# Varying a minibinder against Regulator of G-protein signaling 20

The target was Regulator of G-protein signaling 20.

Target sequence: MHNAPQKDSADGQNDNTCLTVRNEEARRKRRRRRIISQDTKMETIPKCESCTKPSVEEIRLWSQSFDKLMRNPAGRNVFREFLRTEYSEENMLFWLACEDLKQELNKSAIEEKARSIYEDYISILSPKEVSLDARVREVINKKMQDPTRHTFEDAQLQIYTLMHRDSYPRFISSNIYKSLINSGSRTSSES

Starting binder sequence: MIDIIILDPLHRIRRKMKATQGKDPSNREDLRELIEDIEYYIAQGMETELLNQIREKARQLLQ

Folding the sequences together gives this model.
Amino acid sequence: MHNAPQKDSADGQNDNTCLTVRNEEARRKRRRRRIISQDTKMETIPKCESCTKPSVEEIRLWSQSFDKLMRNPAGRNVFREFLRTEYSEENMLFWLACEDLKQELNKSAIEEKARSIYEDYISILSPKEVSLDARVREVINKKMQDPTRHTFEDAQLQIYTLMHRDSYPRFISSNIYKSLINSGSRTSSES
Amino acid sequence: MIDIIILDPLHRIRRKMKATQGKDPSNREDLRELIEDIEYYIAQGMETELLNQIREKARQLLQ
Repeated sequence: MHNAPQKDSADGQNDNTCLTVRNEEARRKRRRRRIISQDTKMETIPKCESCTKPSVEEIRLWSQSFDKLMRNPAGRNVFREFLRTEYSEENMLFWLACEDLKQELNKSAIEEKARSIYEDYISILSPKEVSLDARVREVINKKMQDPTRHTFEDAQLQIYTLMHRDSYPRFISSNIYKSLINSGSRTSSES
Repeated sequence: MIDIIILDPLHRIRRKMKATQGKDPSNREDLRELIEDIEYYIAQGMETELLNQIREKARQLLQ
């Protein structure tokens, strides 16, 4: 399904401020220098330029349904930004990686992605480890002998439920979300 | 499921505390947010000795 040219969401380009290529290059160099630290509290989050901009009505639906938030690409980007400020972005990254794995058709790619997911999010040695109960972790460990597109589905559901019950209530009360509602409804109510 | 709903917040709070300590002078807003996070969980009935200890340490750092 090639509905939208999905990619290239990276132009935190300043339509109204950034005036030089130097600013872009400085931002990239700052990111490379920070690879040493890795600790990015709040980076410039690239907006998805190819994404359809959600209407105020869609943004309001995000407060009524976590599923609608998570199904909307712009919604996921905003929610991920919120999670980053709360030091729980790994939950979204894990969830997205699991969604990506489900779409994979090539067995070699499935094994490689499953191993990356395990190393990044399941291994107790990973700084991005997500919280899983011991039983779910044990089942994953057994499944890694021959991983499939569904190896992590139980863990993915637990993390989805965790975000829904923990992070999501705070997101809809957050300034990030409230700013979207206010900007969309007050200043461009004729759109 | 109930276990990760309790355990993950504790791990998140610890991660946030560690990150805040690494950014000492300009981190007053981060410390206030950390305290707000802890108080949110306490209001949900999740008060623990660990959360109280982190909250007290954050309050000391704000002084």

All structures and outcomes here were predicted by a model, and experiments might show different effects on binding.

## The second helix and the front of the first

We begin with a swap of Y to E at binder position 40, which was far inferior by the score. The tyrosine, in helix 2, had rested against target R170. Glutamate might have paired with that arginine, yet the model could no longer place the binder reliably. Perhaps the broad ring mattered more than an opposite charge.

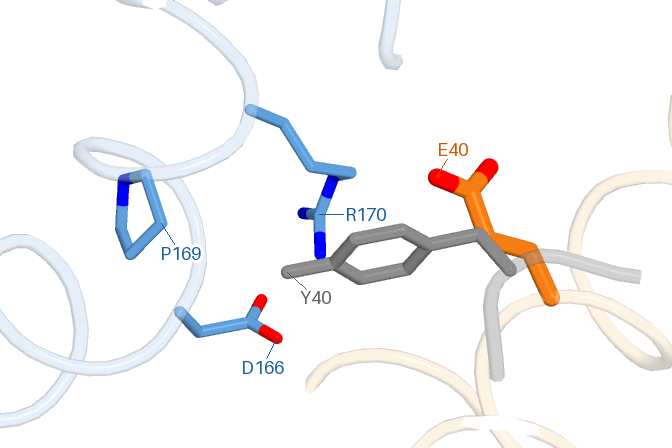
Y to E at binder position 40, with the old side chain gray, the new one orange, and target D166, P169 and R170 blue. Each close-up shows one of several predicted models, with close polar atoms joined by dashes; the text follows the consensus of the predictions, so the two can differ.

Next came I to R at position 4 and R to H at position 15, both in helix 1. By the score, this variant was far inferior, and its placement was uncertain. Binder I4 had nestled against target S131, L132, D133 and Q158. Binder R15 had formed a salt bridge with target E90 and a hydrogen bond to the backbone of Y87, links that a shorter, mostly neutral histidine would struggle to keep. Either swap could have been responsible.

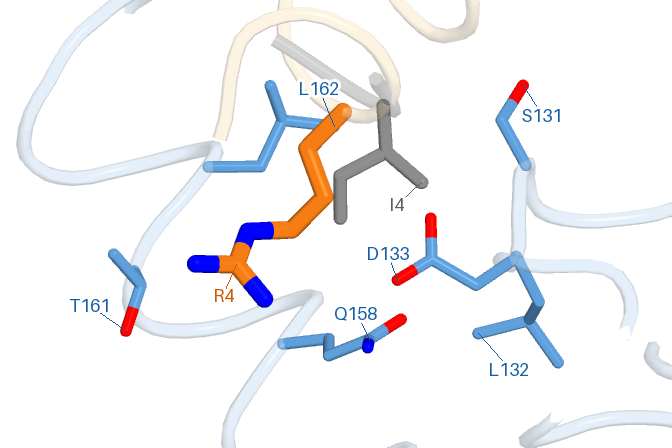
I to R at binder position 4, beside target S131, L132, D133, Q158, T161 and L162.

## Around the edges of the interface

Swapping K to R at position 18, in helix 1, and N to H at position 52, in helix 3, gave a variant superior by the score. Neither position held a steady contact before or after, so although the binder shifted, the contacts did not explain the gain. Both swaps were carried into the current lead.

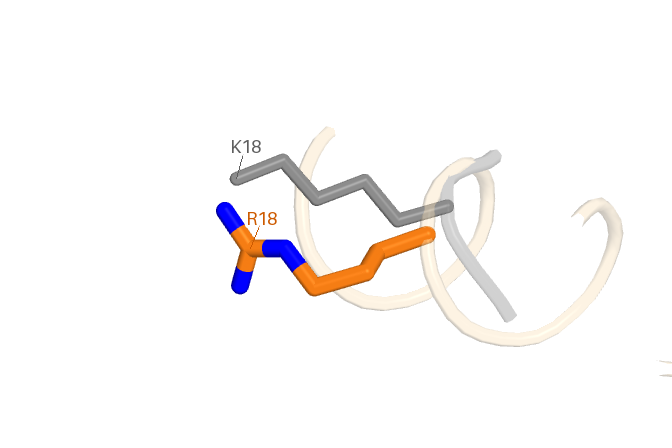
K to R at binder position 18, with no target residue near enough to draw.

The following variant combined P to E at position 9, in helix 1, with E to S at position 29, in helix 2. It proved far inferior by the score, with no dependable binding arrangement. Neither original residue had touched the target consistently, leaving the cause unclear.

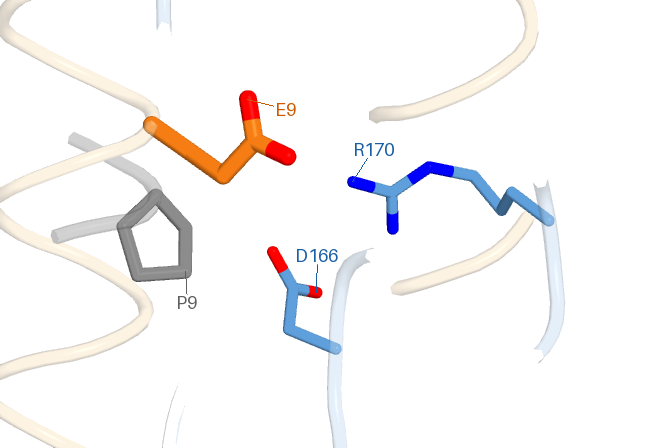
P to E at binder position 9, overlaid on the earlier pose near target D166 and R170.

## Facing target R170 and Y87

Y to T at position 40 was far inferior to the current lead by the score. Threonine kept a hydroxyl but gave up the ring that had lain against target R170, and the docking became uncertain. Together with the glutamate result, this suggested that the ring's size and reach were useful.

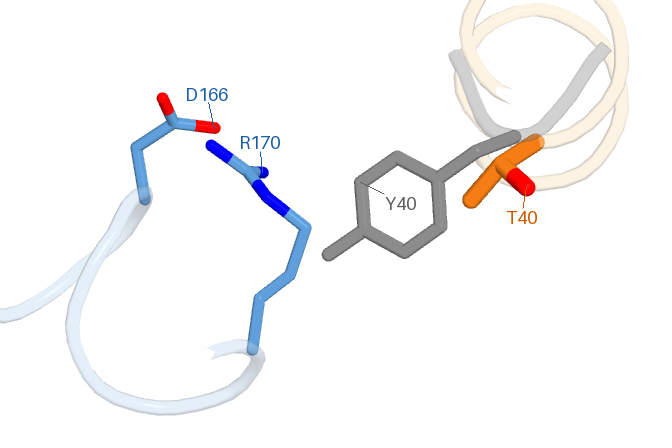
Y to T at binder position 40, overlaid on the earlier pose near target D166 and R170.

With I to V at position 5 and R to V at position 12, the score marked the variant as far inferior. Binder I5 had leaned on target R165, while binder R12 had lain along target E86, Y87 and S88, donating a hydrogen bond to the E86 backbone. Both helix 1 side chains became shorter, and valine could not supply that bond. No convincing pose emerged, though the blame could not be divided.

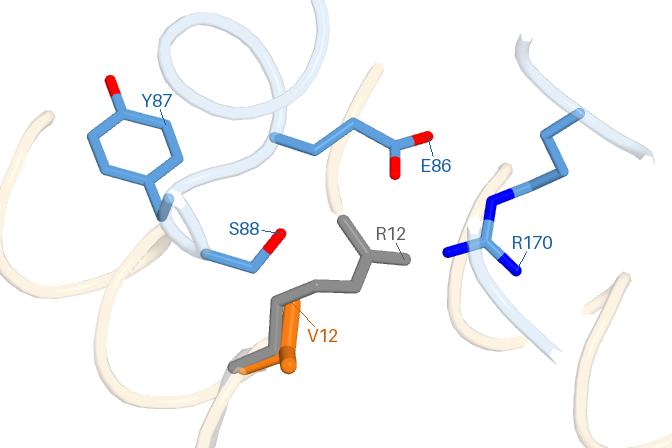
R to V at binder position 12, overlaid on the earlier pose near target E86, Y87, S88 and R170.

A single swap, K to H at position 16, came out far inferior by the score. The lysine, in helix 1, had laid its long chain against target Y87. Histidine can also sit against an aromatic ring, but here the model found no trustworthy placement.

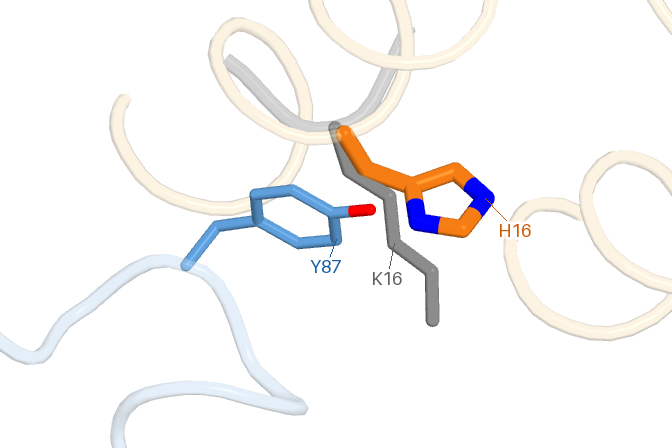
K to H at binder position 16, overlaid on the earlier pose beside target Y87.

Then P to E at position 9 was joined with K to H at position 16. This variant was far superior by the score and became the current lead. The binder adopted a different pose, in which its H16 rested on target Y87 and its E9 just grazed target R32.

The histidine alone had done badly, so adding E9 made the difference in that setting. Removing a proline can regularize a helix, but E9 had also appeared in a poor variant alongside S29, so any such benefit seemed to depend on the rest of the sequence.

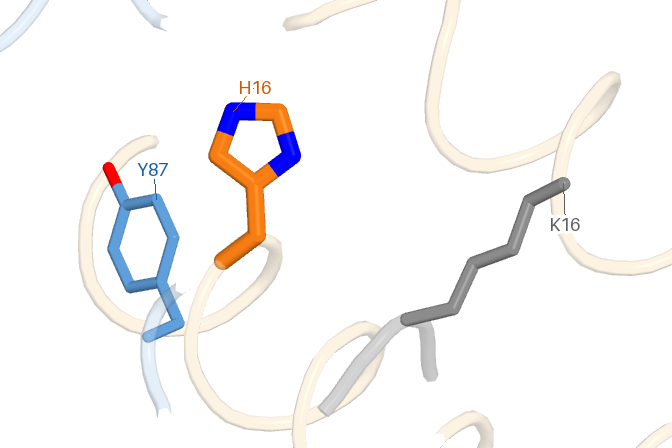
K to H at binder position 16 beside target Y87, with the old binder overlaid on the new pose.

## Helix 2 and the target's N-terminal region

E to A at position 33 was superior by the score, and the current lead took it on. Neither side chain made a lasting contact; the binder shifted, and its Y40 lost touch with target V21. Alanine favors helices and may have steadied helix 2, but the contacts offered no explanation.

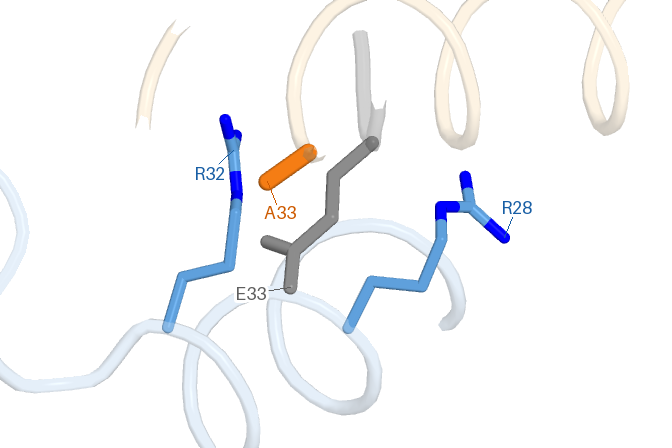
E to A at binder position 33, near target R28 and R32.

Two more helix 2 swaps, L to W at position 34 and Y to K at position 40, made a variant inferior by the score. In the current lead, binder Y40 sat against target E24 and hydrogen-bonded to it. Lysine held no steady contact despite its complementary charge, while W34 only brushed target R28, where leucine had made no regular contact. Binder R14 gained a salt bridge to target E129 as the pose moved, but that evidently did not compensate.

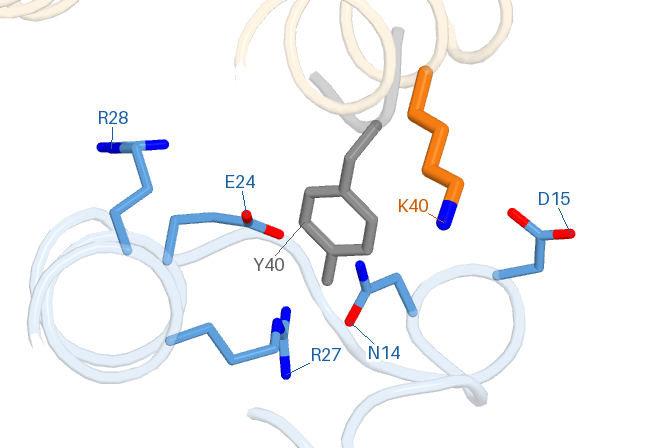
Y to K at binder position 40, near target N14, D15, E24, R27 and R28.

## Helix 1 against target S131 and L162

The score rated I to L at position 4, paired with H to M at position 16, far inferior. Binder I4 had fitted against target S131, L132, D133 and L162, and binder H16 against target Y87. Both replacements could in principle make nonpolar contacts, yet the pose became unreliable. Shape may have mattered at either site.

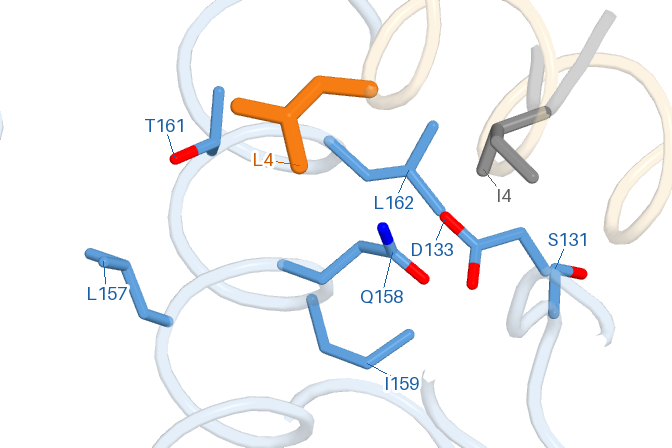
I to L at binder position 4, overlaid on the earlier pose near target S131, D133, Q158, L162 and their neighbors.

I to L at position 5 with Y to H at position 41 was inferior by the score. Binder I5 had touched target L162 and D166, whereas leucine kept only D166. H41 lightly met target T20 and N23, where tyrosine had had no steady partner.

As the binder shifted, its H11 gained a hydrogen bond to target E129, but its D8 lost one to target N91. Binder R12 traded its salt bridge with target E86 for one with D166 and came near the like-charged R31. The new links apparently did not repay the losses.

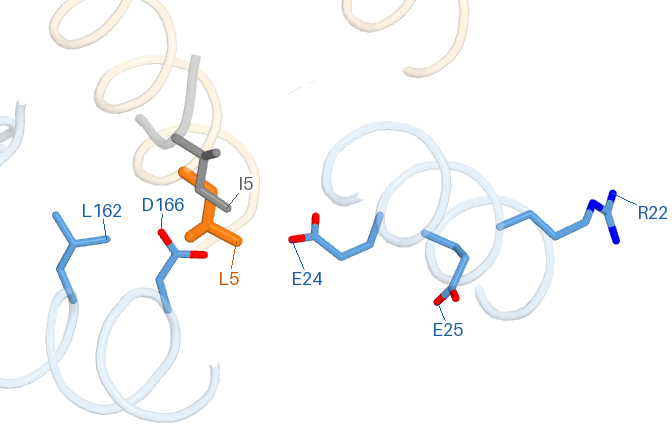
I to L at binder position 5, near target R22, E24, E25, L162 and D166.

Another variant carried D to T at position 8 and D to A at position 37, and by the score it was far inferior. Binder D8 had hydrogen-bonded to target N91 and S131, while binder D37, in helix 2, had scarcely reached target R31. The model could not settle on a pose. Losing the D8 carboxylate seemed the likelier cause, though it was not tested alone.

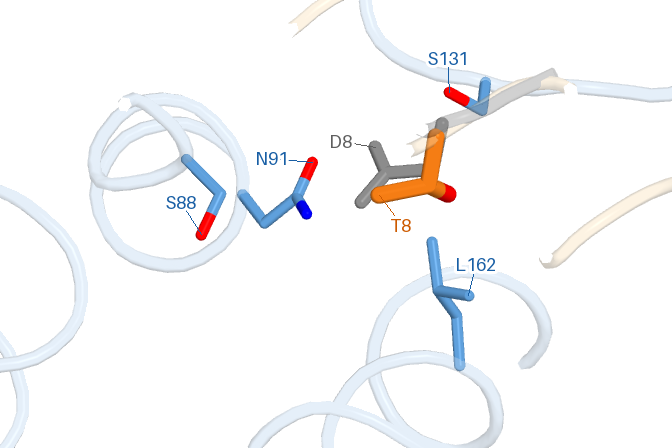
D to T at binder position 8, overlaid on the earlier pose near target S88, N91, S131 and L162.

## Helix 3 and the charged side chains

Swapping I to L at position 54 left the design about level by the score, and the current lead stayed. The pose shifted, but neither of these similar hydrophobic residues in helix 3 engaged the target steadily.

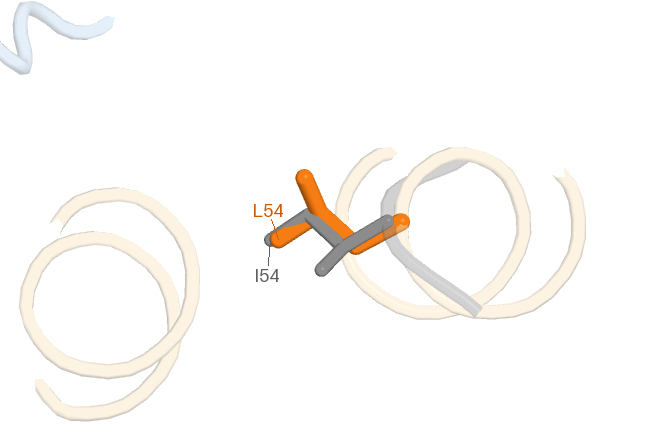
I to L at binder position 54, with no target residue near enough to draw.

R to E at position 12 together with D to Q at position 37 was far inferior by the score, leaving no credible pose. Binder R12 had lain against target I36, Y87 and S88 and formed a salt bridge with E86. Reversing its charge could have created repulsion from E86, despite the nearby target R170. The swap at 37 altered only a faint contact with target R31, but could not be ruled out.

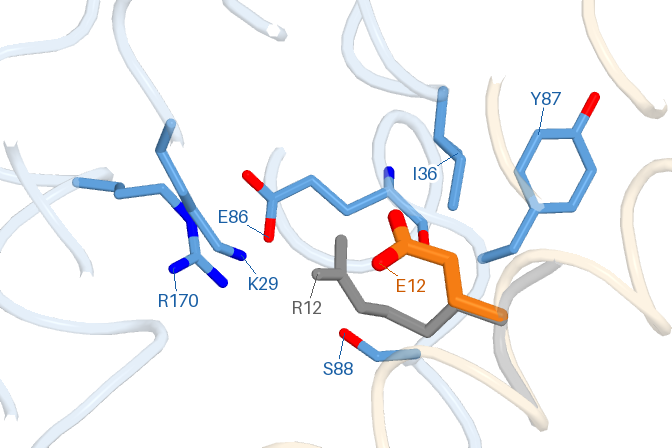
R to E at binder position 12, overlaid on the earlier pose near target K29, I36, E86, Y87, S88 and R170.

E to M at position 9, along with M to Y at position 46 in a loop, ranked far inferior by the score. Neither original residue had a steady target partner in the current lead, so the contacts did not account for the model's uncertainty about where this variant sat.

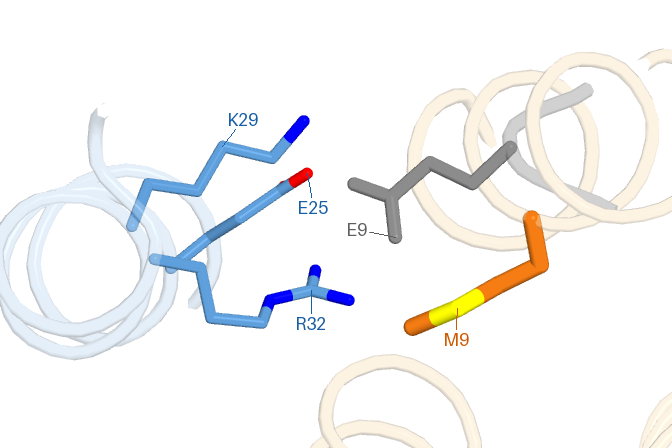
E to M at binder position 9, overlaid on the earlier pose near target E25, K29 and R32.

## What the predictions favored

The best design was the variant that added A33 to the earlier E9, H16, R18 and H52. It was far superior to the start by the score, with a confidently predicted interface.

Final binder sequence: MIDIIILDELHRIRRHMRATQGKDPSNREDLRALIEDIEYYIAQGMETELLHQIREKARQLLQ

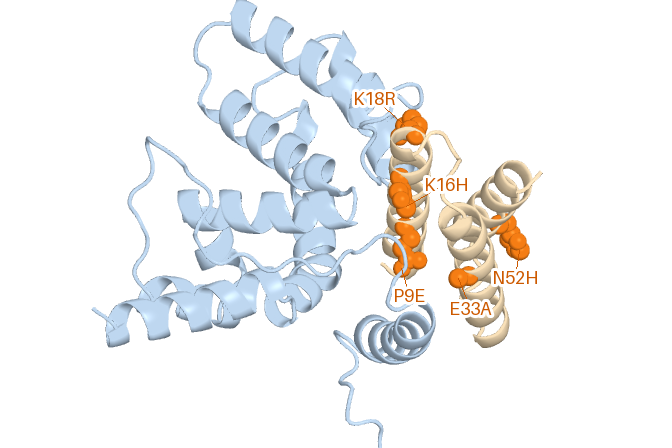
The final complex, with the target pale blue, the binder pale orange, and side chains differing from the start as orange spheres.

The predictions favored an interface carried mainly by binder helix 1. At its front, nonpolar M1, I4 and I5 gathered around target L162, with isoleucine retained at both 4 and 5. In the middle, binder D8 offered a carboxylate to target N91 and S131, and binder H11 also hydrogen-bonded to S131. Long, positive side chains suited positions 12 and 15, where arginines paired with target E86 and E90, and R15 also bonded to the backbone of target Y87, P127 and E129. Binder H16 and A19 lay against target Y87, although the histidine was favored only alongside E9. In helix 2, position 40 did best as tyrosine, whose ring and hydroxyl met target E24.

The predictions argued against replacing that tyrosine with a small or charged residue, and against variants that removed the charges at 8, 12 or 15 or reshaped the isoleucines, though those swaps all came in pairs. They also cautioned against treating positions without steady contacts as free to change, since swaps there accompanied both gains and large losses.